# Mutational analysis of a nanobody against an archaeal CoA-binding domain

The target was an archaeal CoA-binding domain-containing protein, possibly represented by just one of its domains. The binder was a nanobody (VHH), numbered here sequentially rather than by an antibody scheme.

Target sequence: MVLEKLKEENTVIALIGASNDKQKYGNKIYCDLRSKGYNVVPINPKEKLIEGDKAYASIEEMESLPDIANFVVPPPVAMKITPHISELGIKHLWFQPGSESKELETWLKNTEGIKYLINSCIMVETR

Starting nanobody: QVQLQESGGGLVQPGGSLRLSCAASGFTLSSGIMSWVRQAPGEGREWVSDILLRSGLIFYADSVKGRFTIARDNVKNTLYLLMDSLKSDDTAVYYCARVELRSATSRELQYHWGQGTQVTVSS

The two are predicted to dock like this:
């Protein structure tokens, strides 16, 4: 399960939709996970730094793939990215409230080997 | 040893068509992501199209949707880019690229690039 993977000591989380905008959940989630000591890597196609840390434009640009992909993006963006990173072998997917859709859920249910959470906030689950 | 070799570029009039080929060796077209990427003179690289080899899903940049078609031939181990309705803005060196895991147990990605083929669309 994705929650069990999150509890492993060396787990790397890629936060897709991390943001420098303090009004957005992408910023709040990033800062929260950092403050709790999680190994979180920010993904944002338009920023080279998120809260002063190196950001990657996409998961494909990371030196090493994450264990968990956490999505805080609009549903069309999540639907576009999810098949790409699944093709590369990422099997633990977490969609924040508002990032899921019926199309995405159908894809996830029909795709073998994917473990996923939808409509669940990582900040709440990591308290 | 993975190698990618592009061909099929050339000079074409606006509105014309070309088919680019990317001959692959050292792997089969069965998994990973393959891409067409282009670079116009004085510009950075611009993504054009992806194919997800395992799932068969295909994606295009907005600038080429409806005009370009990515395709593959597993028998010939070749990826294609079929370009229709070419515009002067399509003038670029076109590269074929592949991204995959470095090994079955690795989390590291490995990228392979071809040498490129020139497409020139002149009025």
């Amino acid at each position: 399960m994705v929650l069990e993977k999150l509890k492993e000591e060396n787990t790397v989380i890629a936060l897709i939709g991390a943001s420098n905008d303090k009004q957005k959940y992408g910023n709040k989630i990033y800062c929260d996970l950092r403050s709790k000591g999680y190994n979180v890597v920010p993904i944002n196609p338009k920023e080279k730094l998120i809260e002063g840390d190196k950001a990657y434009a996409s998961i494909e640009e990371m030196e090493s793939l994450p264990d968990i992909a956490n999505f805080v993006v609009p549903p069309p963006v999540a639907m576009k990215i999810t098949p790409h990173i699944s093709e590369l072998g990422i099997k633990h997917l977490w969609f924040q409230p508002g990032s899921e859709s019926k199309e995405l859920e159908t894809w996830l249910k029909n795709t073998e080997g994917i473990k996923y959470l939808i409509n669940s906030c990582i900040m709440v689950e990591t308290r | 040893q993975v190698q990618l070799q592009e061909s099929g570029g050339g000079l074409v009039q606006p509105g014309g068509s070309l088919r680019l080929s990317c001959a692959a060796s050292g792997f089969t077209l069965s998994s990973g992501i393959m891409s067409w990427v282009r670079q116009a003179p004085g510009e950075g690289r611009e993504w054009v199209s992806d194919i997800l080899l395992r799932s068969g899903l295909i994606f295009y940049a907005d600038s080429v949707k409806g005009r370009f078609t990515i395709a593959r031939d597993n028998v010939k181990n070749t990826l294609y880019l079929l370009m229709d309705s070419l515009k002067s803005d399509d003038t670029a060196v076109y590269y074929c690229a592949r991204v995959e895991l470095r090994s079955a147990t690795s989390r590291e990605l490995q990228y392979h690039w071809g040498q490129g083929t020139q497409v020139t669309v002149s009025s």

The site comprised two stretches of the target: an acid-rich helix and loop from Ile59 to Asp67, and a helical surface bearing Lys80, Pro83, His84, Glu87 and Leu88. Each variant was made from the best design so far, the incumbent, and compared with it. All structures and outcomes came from a prediction model, and none was measured at the bench.

## CDR2 and CDR3 across the site

The S55N mutation replaced a CDR2 serine joined to target Glu87 by a backbone hydrogen bond. The variant ranked far worse than the starting design. It had no reliable pose, so the cause was uncertain, although this turn may have had too little room for an amide side chain.

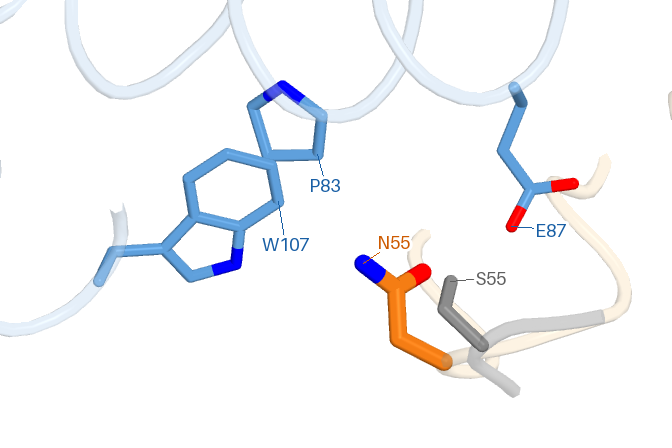
S55N beside target Pro83, Glu87 and Trp107, with the old side chain in gray, the new in orange and target residues in blue. Dashes in these pictures mark polar contacts in a single prediction; the text goes by what most predictions agree on, which may be fewer bonds.

L109V shortened a CDR3 leucine that lay against target Glu60, Leu65 and Leu88. The modelled interaction became much weaker, and the nanobody could not be placed with confidence. Valine probably lacked the reach to cover the two target leucines.

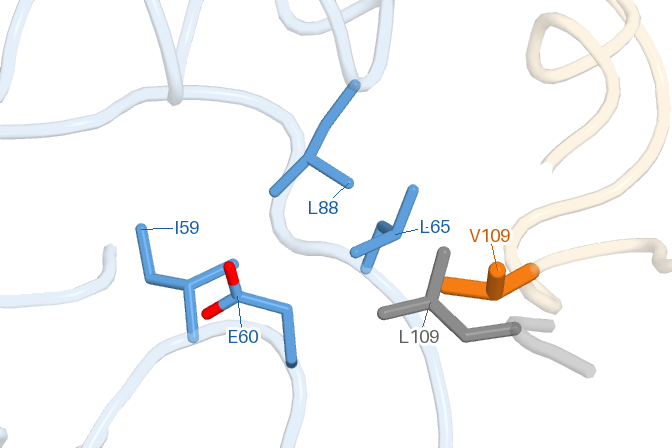
L109V with target Ile59, Glu60, Leu65 and Leu88.

E108I changed the adjacent glutamate, which only grazed target Glu63 and Ser64. This variant was predicted to bind far better and became the incumbent. Isoleucine made the same marginal contacts, suggesting that the benefit came from removing a negative charge near an acidic loop.

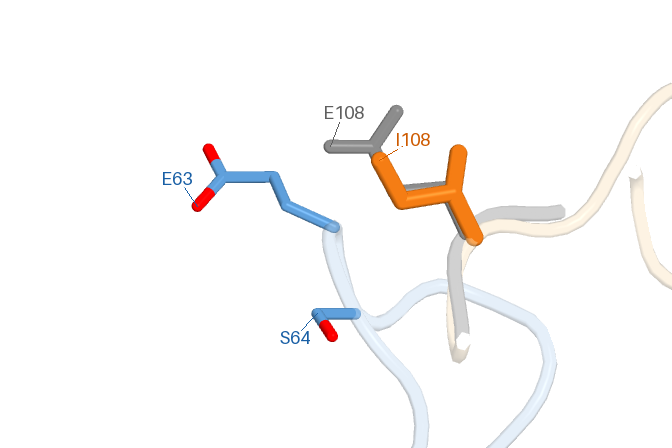
E108I next to target Glu63 and Ser64.

L101V trimmed a CDR3 leucine resting on target Leu65 and Leu88. The ranking was essentially unchanged, and the incumbent was kept. Valine only brushed those residues, so close packing from this position seemed dispensable.

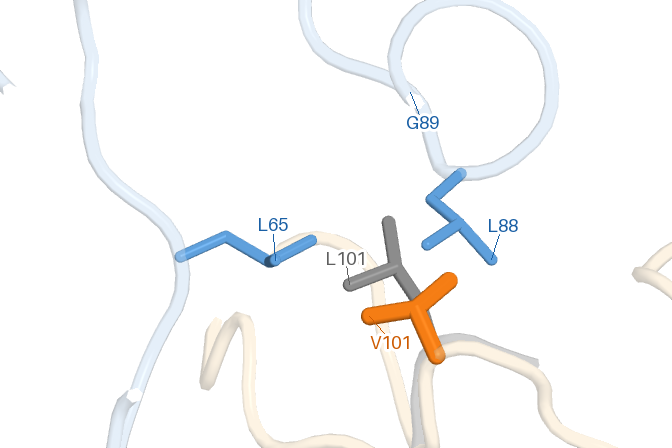
L101V near target Leu65, Leu88 and Gly89.

## CDR2 and the helical surface

I58L altered a CDR2 residue with no persistent target contact. It ranked about level with the incumbent and was not adopted. Leucine also stayed clear of the target, as might be expected of a conservative exchange outside the interface.

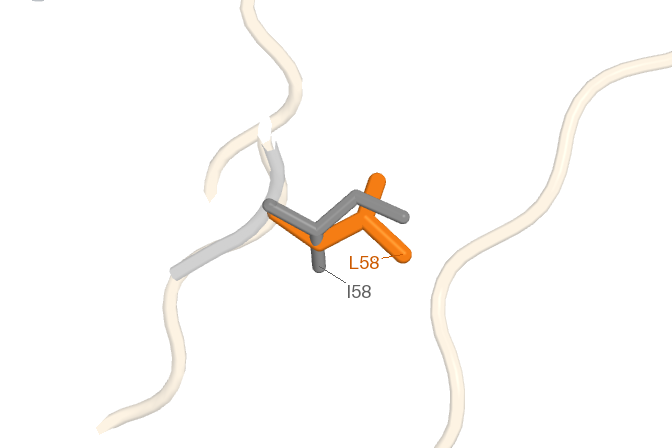
I58L, with no target residue near enough to be drawn.

L52Y+F59W enlarged two CDR2 residues: Leu52, which sat against target Pro83, His84 and Glu87, and Phe59, which met target His84. The pair was far inferior by the score. No dependable pose emerged; the larger rings may have crowded the helix, but their effects could not be separated.

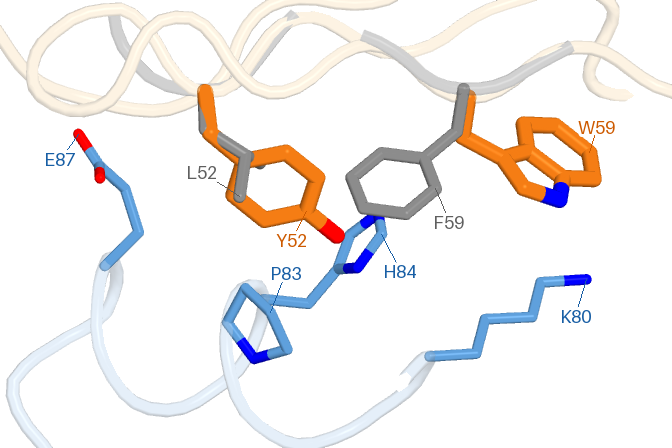
L52Y+F59W laid onto the earlier design's pose, with target Lys80, Pro83, His84 and Glu87.

## CDR3 and the acidic stretch

E100R+Y111K placed two basic residues in CDR3. Binder Glu100 had made no lasting contact, while Tyr111 had hydrogen-bonded to the backbone of target Glu60. The modelled interaction grew stronger, and both mutations joined E108I in the incumbent. Lys111 formed a salt bridge with target Glu61, whereas Arg100 only skimmed target Leu88. Elsewhere in the binder, Ile33 gained contact with target Glu60, Arg107 a hydrogen bond to the backbone of target Leu65, and Leu109 a backbone-to-backbone hydrogen bond with target Glu63. Better charge complementarity was a plausible cause, though neither mutation was tested alone.

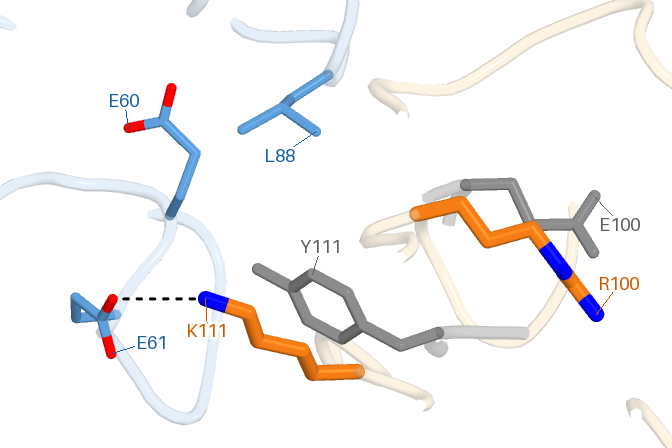
E100R+Y111K with target Glu60, Glu61 and Leu88.

## Around target His84, Glu87 and Leu88

G32F+D50L changed CDR1 Gly32, whose backbone hydrogen-bonded to target Glu87, and CDR2 Asp50, which hydrogen-bonded to target His84. Predicted binding was much worse, with no trustworthy placement. Leucine could not have supplied the aspartate's hydrogen bond, and phenylalanine may have distorted CDR1; either could have been responsible.

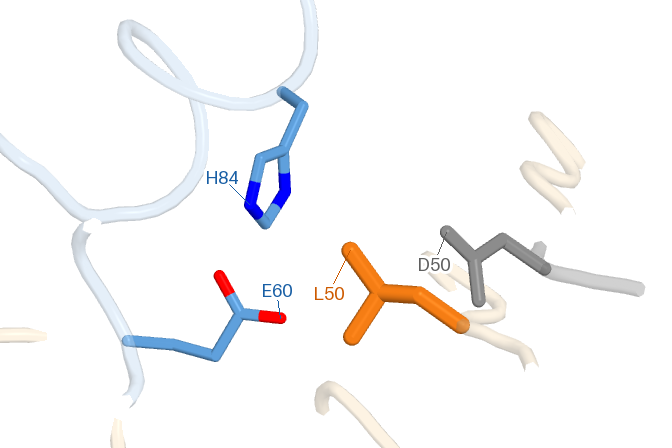
D50L beside target Glu60 and His84.

G32E+L52I replaced the same glycine along with binder Leu52, the partner of target Pro83, His84 and Glu87. The variant ranked far below the incumbent, and its pose was unresolved. Possible causes included repulsion from target Glu87, loss of glycine's backbone freedom and a poor fit of the β-branched isoleucine.

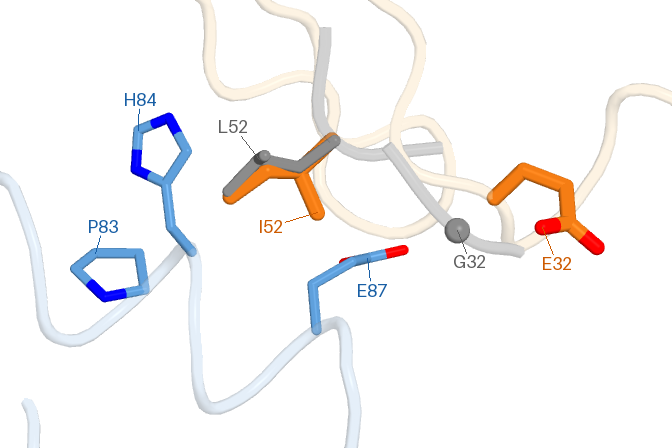
G32E+L52I superimposed on the earlier design's pose, with target Pro83, His84 and Glu87.

I33H+F59Y altered CDR1 Ile33, nestled among target Glu60, His84, Glu87 and Leu88, and CDR2 Phe59, which leaned on target His84. The modelled interaction weakened sharply, leaving no reliable geometry to inspect. Both mutations added polar groups to packing side chains, and these may have been costly to bury.

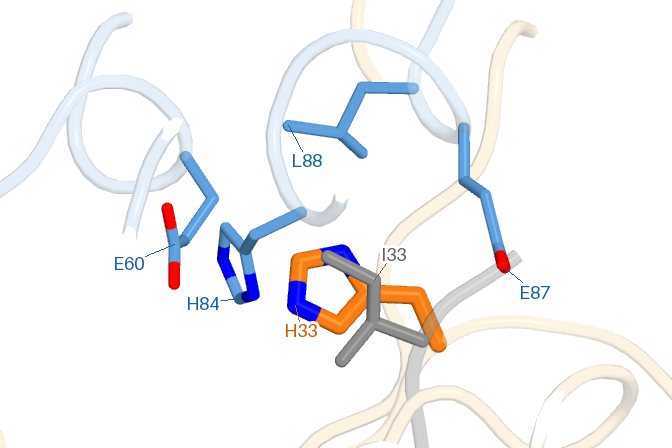
I33H among target Glu60, His84, Glu87 and Leu88.

V99I added one carbon to a CDR3 valine that touched target Glu60 and Leu88. It ranked worse. Isoleucine retained only the Glu60 contact, while binder Ile33 lost its packing with target Glu60, as did binder Leu109 with target Ser64. The extra bulk apparently disturbed its neighbours.

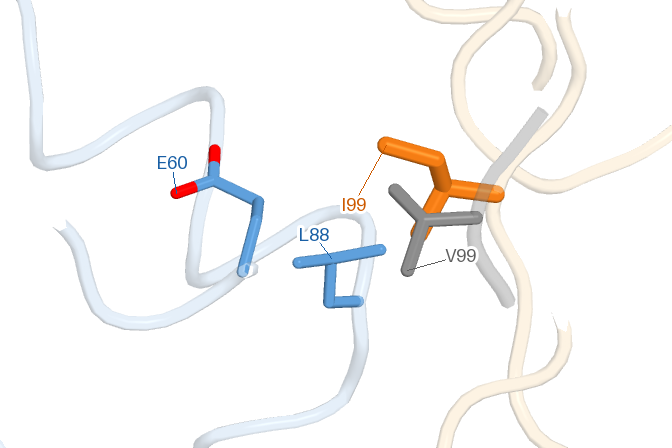
V99I with target Glu60 and Leu88.

I33Y+S55H put rings in place of binder Ile33, which contacted target Glu60, His84, Glu87 and Leu88, and binder Ser55, with its backbone hydrogen bond to target Glu87. The variant was predicted to bind far worse. Tyr33 hydrogen-bonded to target Glu60 and lay against His84 and Leu88. His55 kept the backbone bond, added a hydrogen bond to target Ser86 and pressed on target Glu87 and Trp107, while binder Leu101 gained contact with target Leu88. However, the hydrogen bonds that binder Arg107 and Leu109 had acquired earlier disappeared, along with Leu109's packing against target Ser64. Accommodating the rings may have pulled CDR3 away from the target loop, at a cost that the new contacts did not repay.

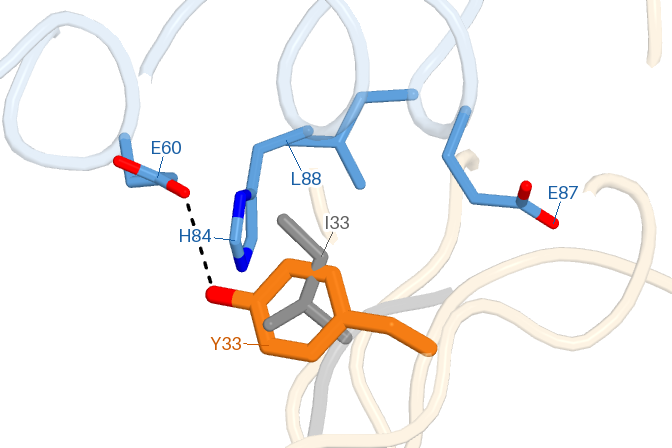
I33Y among target Glu60, His84, Glu87 and Leu88.

## The rim and centre of the interface

S31D+L101V changed CDR1 Ser31, in glancing contact with target Glu87, and CDR3 Leu101, which in the incumbent rested on target Leu65. The combination was superior by the score and was carried forward. Val101 packed against target Leu65 and Leu88, and Asp31 had no stable contact. Binder Gly32 lost its hydrogen bond to target Glu87, and binder Ile33 its contact with target Glu60. These changes did not clearly explain the gain. L101V alone had been neutral in an earlier background, so the benefit could have come from Asp31, the altered CDR3 context or both.

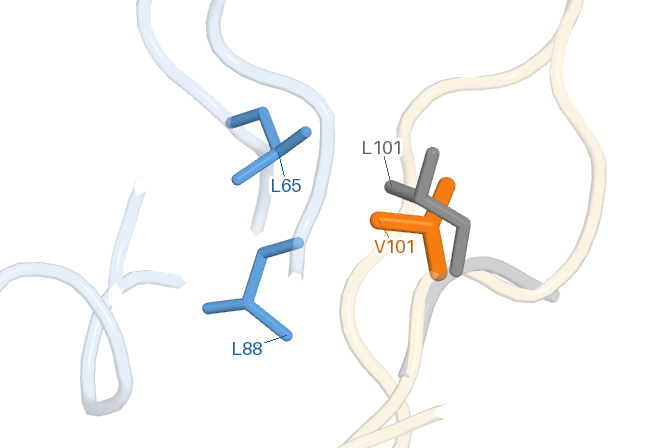
L101V beside target Leu65 and Leu88.

I108T introduced a smaller, polar residue where binder Ile108 lightly touched target Glu63 and Ser64. Predicted binding stayed about the same, and isoleucine was retained. Threonine's contacts were equally faint, supporting the inference that losing the charge of Glu108 had mattered more than gaining hydrophobicity.

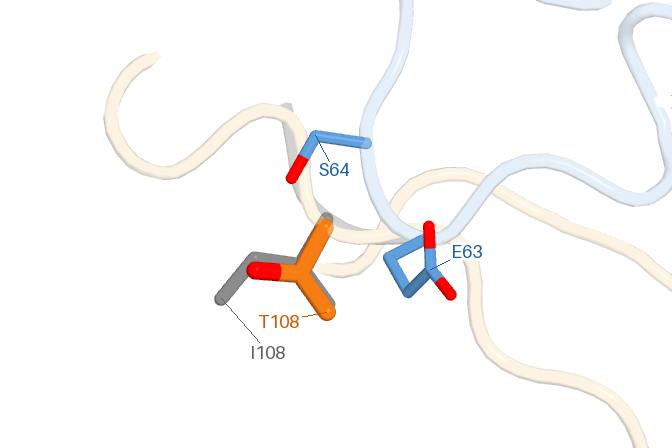
I108T next to target Glu63 and Ser64.

L52E substituted a carboxylate for the CDR2 leucine covering target Pro83, His84 and Glu87. The variant ranked far worse and yielded no convincing pose. Glutamate probably sacrificed nonpolar packing while bringing a like charge close to target Glu87.

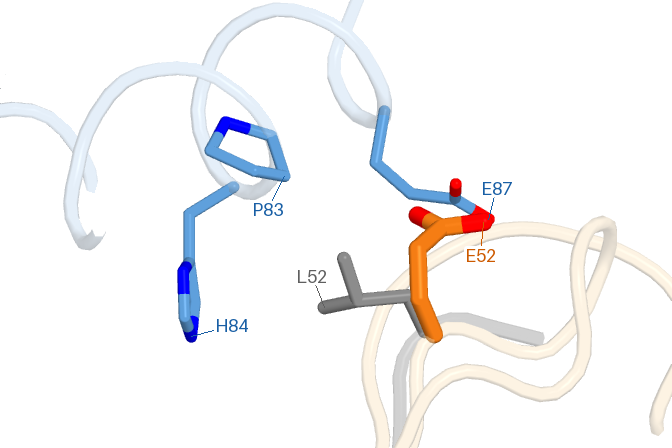
L52E laid onto the earlier design's pose, with target Pro83, His84 and Glu87.

## The interface as a whole

The best design carried S31D+E100R+L101V+E108I+Y111K. It ranked far better than the starting nanobody, and its interface was predicted with confidence.

Final nanobody: QVQLQESGGGLVQPGGSLRLSCAASGFTLSDGIMSWVRQAPGEGREWVSDILLRSGLIFYADSVKGRFTIARDNVKNTLYLLMDSLKSDDTAVYYCARVRVRSATSRILQKHWGQGTQVTVSS

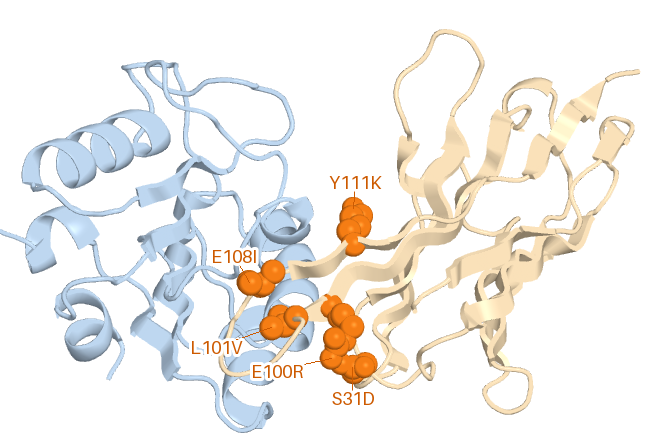
The final complex, with the target in pale blue, the binder in pale orange and side chains that differ from the start as orange spheres.

On the target's Pro83 to Leu88 surface, the predictions favored the original nonpolar side chains of binder Ile33, Leu52 and Phe59, accompanied by Leu57. Binder Asp50 hydrogen-bonded to target His84, and the backbone of binder residues 53 to 55 held target Glu87, with the small serine preferred at 55. In CDR3, they favored a full-length leucine at 109 against target Leu65 and Leu88 and valine at 99, and accepted valine or leucine at 101. Binder Arg107, never mutated, formed a salt bridge with target Asp67 and, like Leu109, paired with the backbone of the target loop.

Facing the acidic stretch, the predictions favored an uncharged residue at binder position 108 and basic residues, tested only together, at 100 and 111. They disfavored acids at 52 and 108, a shorter side chain at 109, extra bulk at 99, and the combinations that replaced Gly32 or put larger or more polar rings against the helix, even when those rings made new contacts.